The target is a BrnT family toxin from unclassified Demerecviridae.

Target sequence: MTEARLLANGDIELGQYCLSPHALQRFVERTGQPLEEIFDAIQDAHVDWDYPVKGEADHYAIRSGQMVFICKCVGAMHHIKTAVIAKAKKRRKKA

Starting nanobody, numbered sequentially along its chain: DVQLQASGGGSVQAGGSLRLSCVASQNIDSFFSMGWYRQVPGSQRERVAWIMQDIPLYLGSVEGRFTISRDNAKNSIYLQMNNLKPEDSAVYYCRADLDNGYWGQGTQVTVSS

This is the structural model for those sequences.
């Protein structure tokens, strides 16, 4: 069961994250995944400190498998701005 | 634009129930999302219940009391409202899609204590 809720401004709250309905529609279109899978991925995601996040000090990435979400902290809220499908990484090759 | 006609409002006592209906002028199968807004005079419309694909989403203040549903065969969405409170009093509007739709007149819900 999804834990998602509407906020008064029309955005969607999922745990500590929020995102617009437009962003969710774009994520479905870009990833080809059903909305439930996107919600599950966000809920299961962990911070990926190795993922390059261009240009912004208050942005960071979270990852669940091949789904990567770029988040921005705005006060106490973590806004998911975009999602990408990332190829499997060659982990520990750099170590 | 799809045209949407909301109905089923009325006056009830606190704790009562109402079921709102919204009938679309076109086939609703192709819309990513549909749902219900409400507006109290002098305030902005707020999204109360929204179904995206087949996943319902609710404003926290109505969660557990309101249930949105969709019947593609009747080109309709519904809002079952249980355990109504005076603060639920508003004009309720339905919309299809995020940037599309005709607001229409809505349907008045009045909950008295």
């Amino acid at each position: 069961m999804t834990e998602a809720r509407l906020l008064a401004n029309g955005d969607i709250e999922l745990g500590q994250y929020c995102l617009s309905p437009h962003a969710l529609q774009r994520f479905v279109e870009r990833t080809g995944q059903p909305l439930e899978e996107i919600f599950d991925a966000i809920q299961d995601a962990h911070v990926d400190w190795d993922y390059p996040v261009k240009g912004e000090a208050d942005h960071y990435a979270i990852r669940s498998g091949q789904m990567v979400f770029i988040c921005k902290c705005v006060g106490a809220m973590h806004h998911i701005k975009t999602a990408v499908i990332a190829k499997a990484k060659k982990r520990r090759k750099k170590a | 634009d799809v045209q949407l006609q909301a109905s089923g409002g009325g006056s009830v006592q606190a704790g009562g129930s109402l079921r709102l209906s919204c009938v679309a002028s076109q086939n609703i199968d192709s819309f990513f999302s549909m749902g219900w807004y409400r507006q109290v005079p002098g305030s902005q419309r707020e999204r109360v219940a929204w179904i995206m694909q087949d996943i319902p989403l609710y404003l926290g203040s109505v969660e557990g009391r309101f249930t949105i549903s969709r019947d593609n065969a009747k080109n309709s969405i519904y809002l079952q409202m249980n355990n109504l409170k005076p603060e639920d009093s508003a004009v309720y509007y339905c919309r299809a899609d995020l940037d599309n739709g005709y607001w229409g007149q809505g349907t008045q819900v009045t909950v008295s204590s």

The structures and binding effects described here, however plausible, are computed predictions and have not been measured.

## Variant 1: F to Q at position 32

The binder's F32, in CDR1, rests against Q25 and V28 on a target helix. Changing it to glutamine is a large predicted loss for binding. The variant has no reliable modelled placement, so its contacts are unknown, but a flexible, polar amide is probably a poor substitute for a nonpolar ring beside the target's V28. The starting nanobody remains the working design.

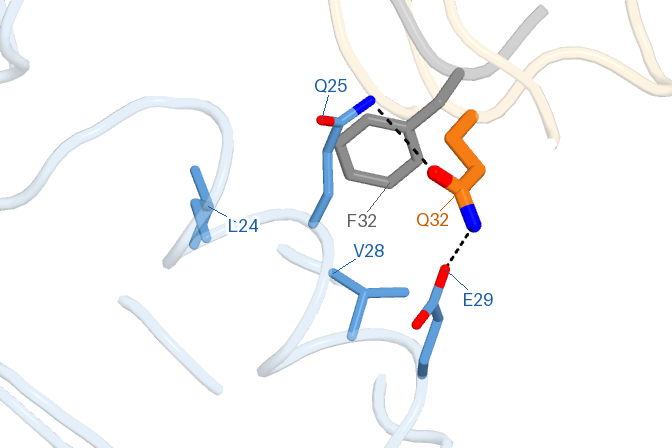
F to Q at position 32, with the old side chain in gray, the new one in orange and target residues L24, Q25, V28 and E29 in blue. The close-ups each come from a single predicted structure, whose polar contacts are dashed; the discussion ignores those that don't recur across predictions.

## Variant 2: F to Y at position 32

Tyrosine adds a hydroxyl to the same ring that lies against target Q25 and V28. The predicted consequence is weakened binding. Y32 keeps Q25 but loses V28. Elsewhere, binder W50 gains target I12, L24 and L35, while binder M52 leaves target P21 and binder Y58 loses its backbone hydrogen bond with target L6. Accommodating the hydroxyl may shift the whole interface.

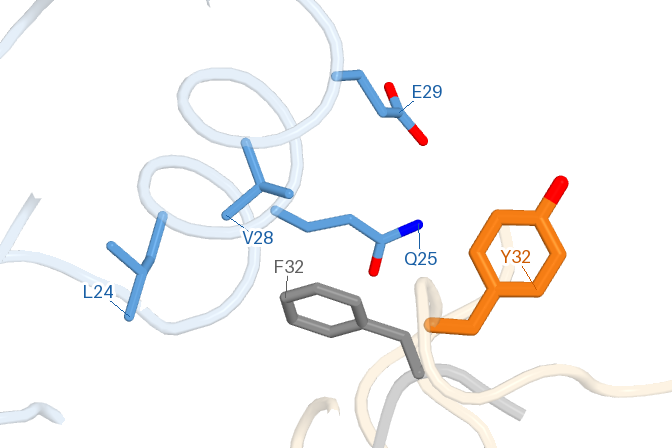
F to Y at position 32, beside target L24, Q25, V28 and E29.

## Variant 3: M to L at position 52

In CDR2, the binder's M52 meets a hydrophobic patch made of target P21, L24 and L35. With leucine here, modelled affinity is greatly diminished versus the working design. No dependable complex emerges. Both residues are nonpolar, so shape may be the issue: methionine's unbranched chain can bend into spaces that a forked leucine cannot.

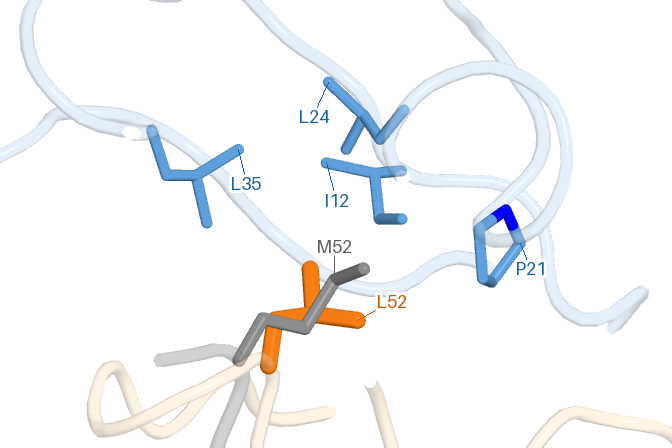
M to L at position 52, among target I12, P21, L24 and L35.

## Variant 4: D to L at position 99

The binder's D99, in CDR3, only grazes target H22. Our model estimates that replacing it with leucine sharply diminishes binding. The variant cannot be placed with confidence, and so faint an original contact does not explain the size of the drop. Aspartate's charge or its influence on the loop's shape could matter.

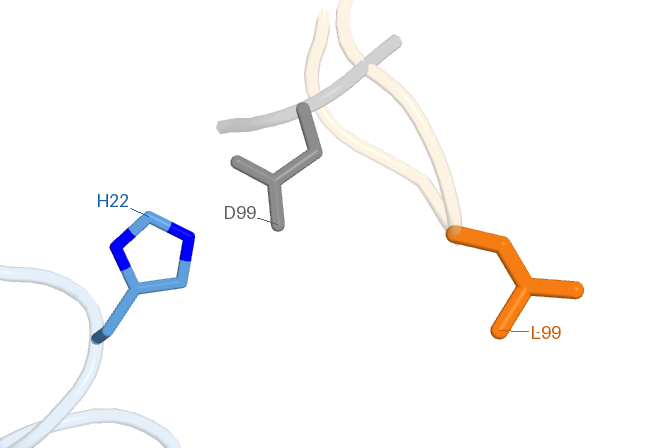
D to L at position 99, overlaid on the working design's pose near target H22.

## Variant 5: D to I at position 99

Isoleucine, which branches closer to the backbone, now replaces the aspartate at the edge of target H22. This variant is expected to lose a great deal of affinity. I99 does pack against H22, and binder L59 gains contact with target A8. The added nonpolar contact apparently cannot replace what aspartate supplies.

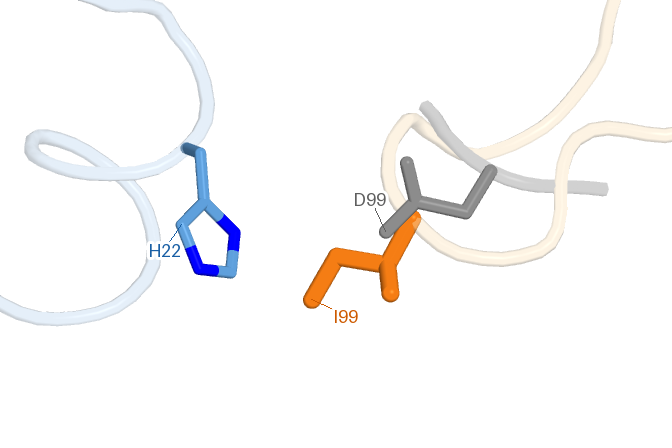
D to I at position 99, next to target H22.

## Variant 6: L to F at position 59

The binder's L59, in CDR2, brushes target L6, L7 and A8. Enlarging it to phenylalanine is a major loss for computed binding. There is no trustworthy bound arrangement to inspect, though the rigid ring may not fit the space that leucine occupies.

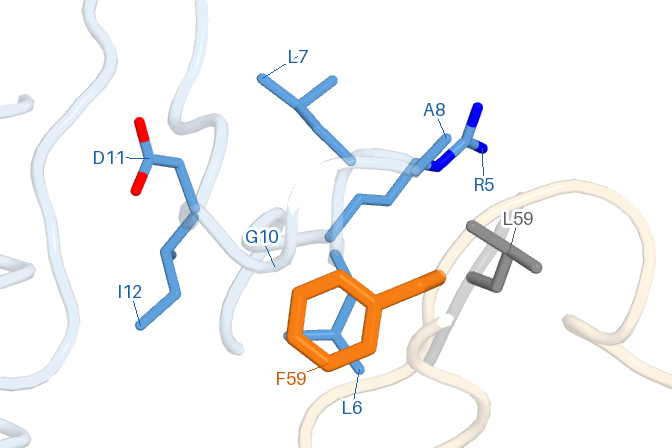
L to F at position 59, overlaid on the working design's pose with target R5, L6, L7, A8, G10, D11 and I12.

## Variant 7: L to D at position 98

In CDR3, the binder's L98 sits against P21 and H22 at the start of a target helix. The modelled consequence of aspartate here is severely weakened binding. The variant's position on the target is uncertain. A likely reason for the loss is that a carboxylate is costly to remove from water and covers a proline ring poorly.

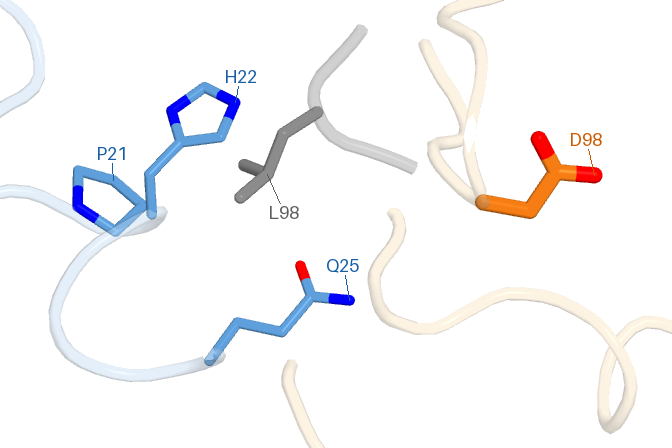
L to D at position 98, overlaid on the working design's pose with target P21, H22 and Q25.

## Variant 8: W to L at position 50

The binder's W50, a bulky CDR2 residue, leans on L6 in a target strand. With leucine in its place, predicted affinity improves over the working design. L50 keeps L6 and also reaches target P21, suggesting that the smaller side chain fits better between strand and helix. This mutation is carried forward into the working design.

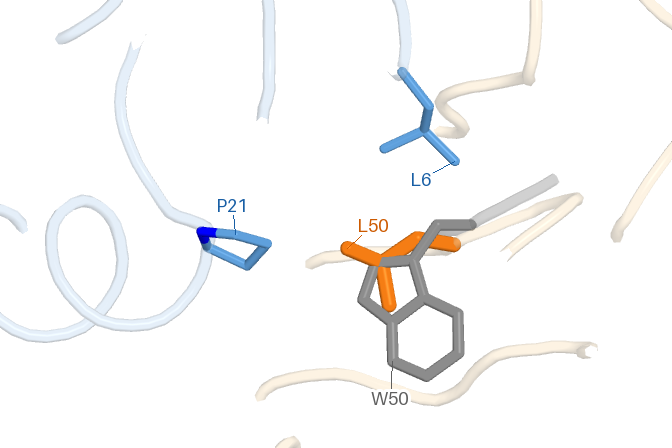
W to L at position 50, with target L6 and P21.

## Variant 9: L to A at position 59

Alanine trims the binder's L59, which still lies lightly against target L6, L7 and A8. Our model estimates that this greatly diminishes binding. A59 retains only a faint contact with L6. Since phenylalanine also fares badly, the site seems to prefer leucine's size and shape, although its light contacts hardly account for so large an effect.

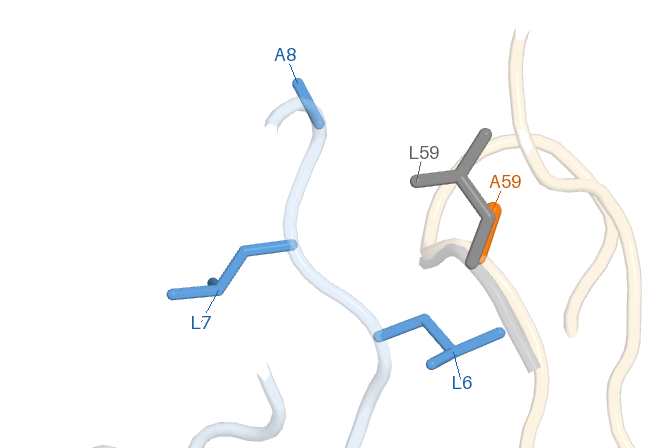
L to A at position 59, beside target L6, L7 and A8.

## Variant 10: L to V at position 50

Valine shortens the binder's new L50, which spans target L6 and P21. The variant is predicted to lose much of its affinity. V50 holds L6 but no longer reaches P21. New contacts elsewhere, from binder F32, M52 and L59 to target L35, I12 and A8 respectively, do not compensate. Of the residues tried here, only leucine bridges L6 and P21, which may explain its advantage.

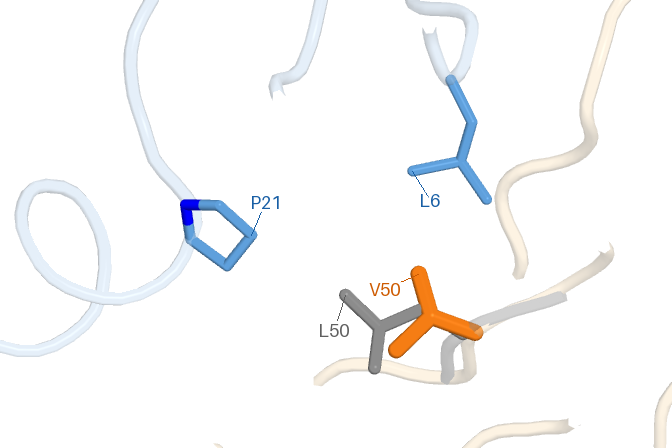
L to V at position 50, with target L6 and P21.

## Variant 11: I to S at position 55

The binder's I55, in CDR2, nestles against L35, E36 and F39 on another target helix. Mutation to serine is a loss for predicted binding. S55 merely skims L35, and binder L50 slips away from target L6. A small polar side chain probably leaves the hydrophobic face of this helix poorly covered.

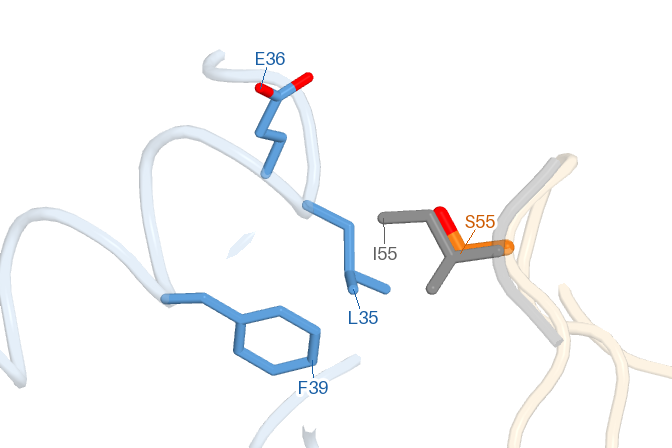
I to S at position 55, facing target L35, E36 and F39.

## Variant 12: D to V at position 99

In the working design, which now carries L50, the binder's D99 forms a hydrogen bond to target H22. The computed consequence of substituting valine is weakened binding. V99 makes no consistent contact with the target, and its side chain cannot form that bond. Together with the leucine and isoleucine results, this suggests that aspartate's polar, charged character is useful here.

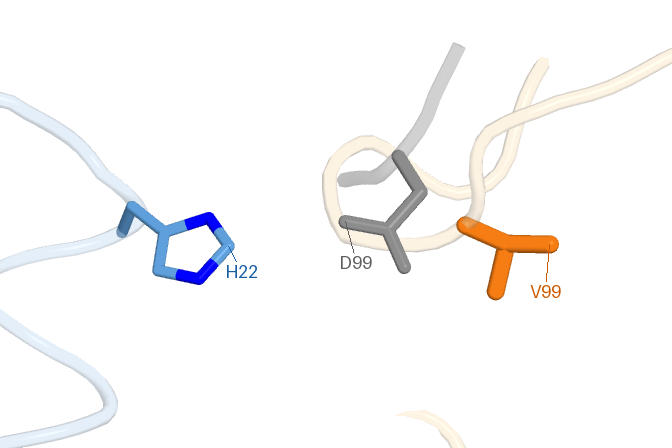
D to V at position 99, near target H22.

## Variant 13: L to G at position 59

Glycine removes the binder side chain that skirts target L6, L7 and A8. Predicted affinity falls far below that of the working design. G59 has only a glancing contact with L6, though framework R47 of the binder gains target P21. As with alanine, leucine's bulk may be missed, and glycine could also loosen the backbone.

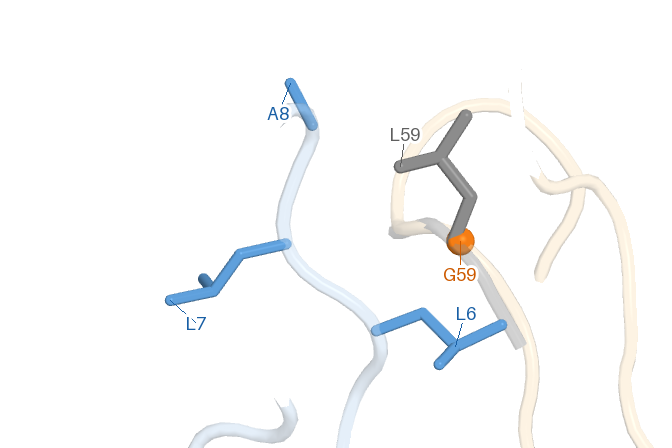
L to G at position 59, beside target L6, L7 and A8.

## Variant 14: F to N at position 32

Asparagine puts a short amide where the binder's F32 covers target Q25 and V28. Our model estimates that binding is strongly diminished. N32 only brushes target Q25 and E29. Binder S33 gains a hydrogen bond to Q25 and binder M52 packs against it, but binder I55 loses target F39. All the replacements tried at position 32 add polarity and fare worse, pointing to a preference for a plain nonpolar ring.

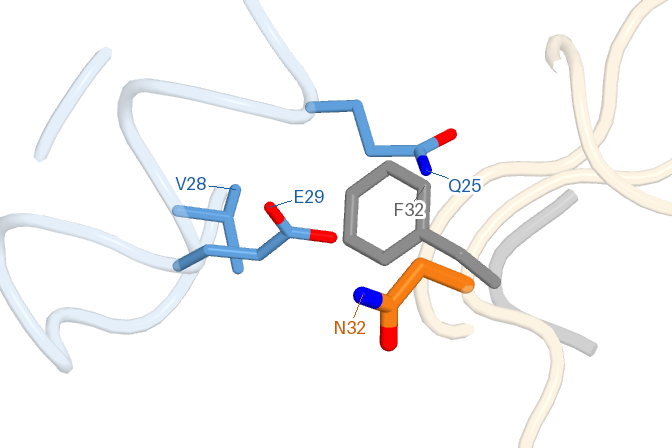
F to N at position 32, with target Q25, V28 and E29.

## Variant 15: L to I at position 57

The binder's L57, in CDR2, touches target A4, L6 and I12, and isoleucine moves its branch point without changing its size. The variant is expected to gain affinity for the target. I57 keeps those partners and adds target R5 and F39. Binder R47, Q53 and L59 gain packing against target P21, L35 and L6 respectively, while binder M52 loses L35. The altered branching probably seats CDR2 more snugly. I57 joins L50 in the working design.

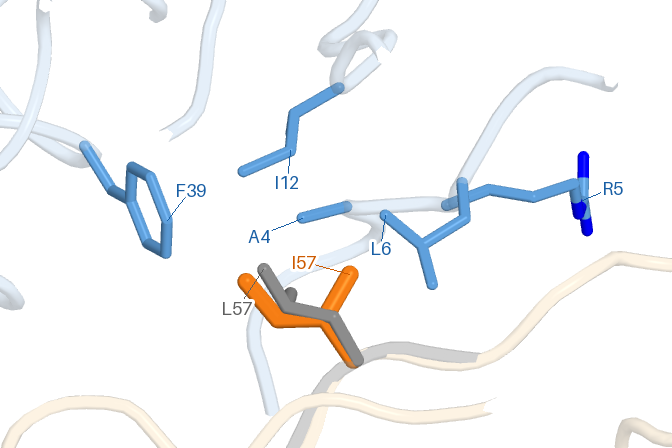
L to I at position 57, among target A4, R5, L6, I12 and F39.

## Variant 16: Y to W at position 58

The binder's Y58, also in CDR2, pairs with target L6 through a hydrogen bond between their backbones. Changing it to tryptophan is a loss for modelled binding. W58 preserves that bond, so the contacts do not explain the result. Tyrosine stays.

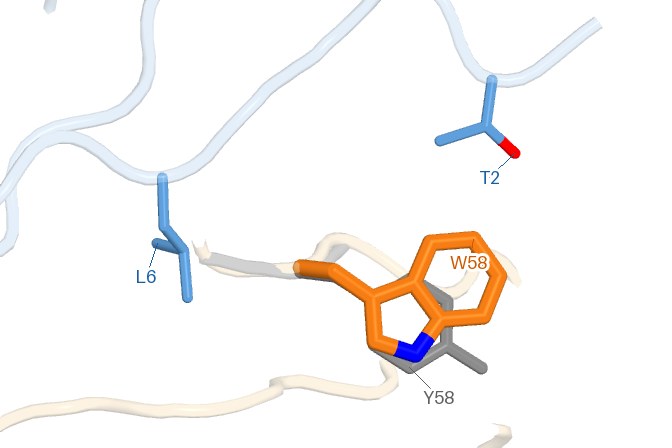
Y to W at position 58, with target T2 and L6.

## The resulting design

The best design overall carries W to L at position 50 and L to I at position 57. It is predicted to bind far better than the starting nanobody, and its interface is modelled with confidence.

Final sequence: DVQLQASGGGSVQAGGSLRLSCVASQNIDSFFSMGWYRQVPGSQRERVALIMQDIPIYLGSVEGRFTISRDNAKNSIYLQMNNLKPEDSAVYYCRADLDNGYWGQGTQVTVSS

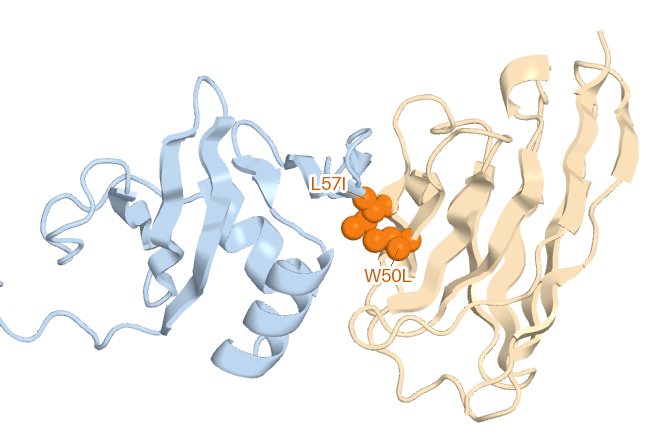
The final complex, with the target in pale blue, the binder in pale orange and the mutated side chains at positions 50 and 57 as orange spheres.

## What this target wants

The predictions favor closely fitted nonpolar side chains, mostly in CDR2. Binder L50 bridges target L6 and P21, flexible M52 meets target P21 and L24, I55 covers target L35 and F39, and I57 links the target's strands to its F39. From the other binder loops, F32 offers a nonpolar ring to target L24, Q25 and V28, while L98 covers target P21 and H22.

Polar contacts complete the modelled interface. Binder R47, Q53 and Y58 form hydrogen bonds with the target backbone at G10, L35 and L6 respectively. Binder E63 and D99 make salt bridges with target R5 and R26 respectively. No variant tests binder positions 47, 53 or 63.

The predictions argue against added polarity at binder positions 32, 55 and 98, nonpolar replacements for D99, leucine at 52, tryptophan at 58, and larger or smaller residues in place of L50 or L59. They also favor caution with residues that seem to touch very little, since D99 and L59 both start that way and every replacement tried lowers predicted binding.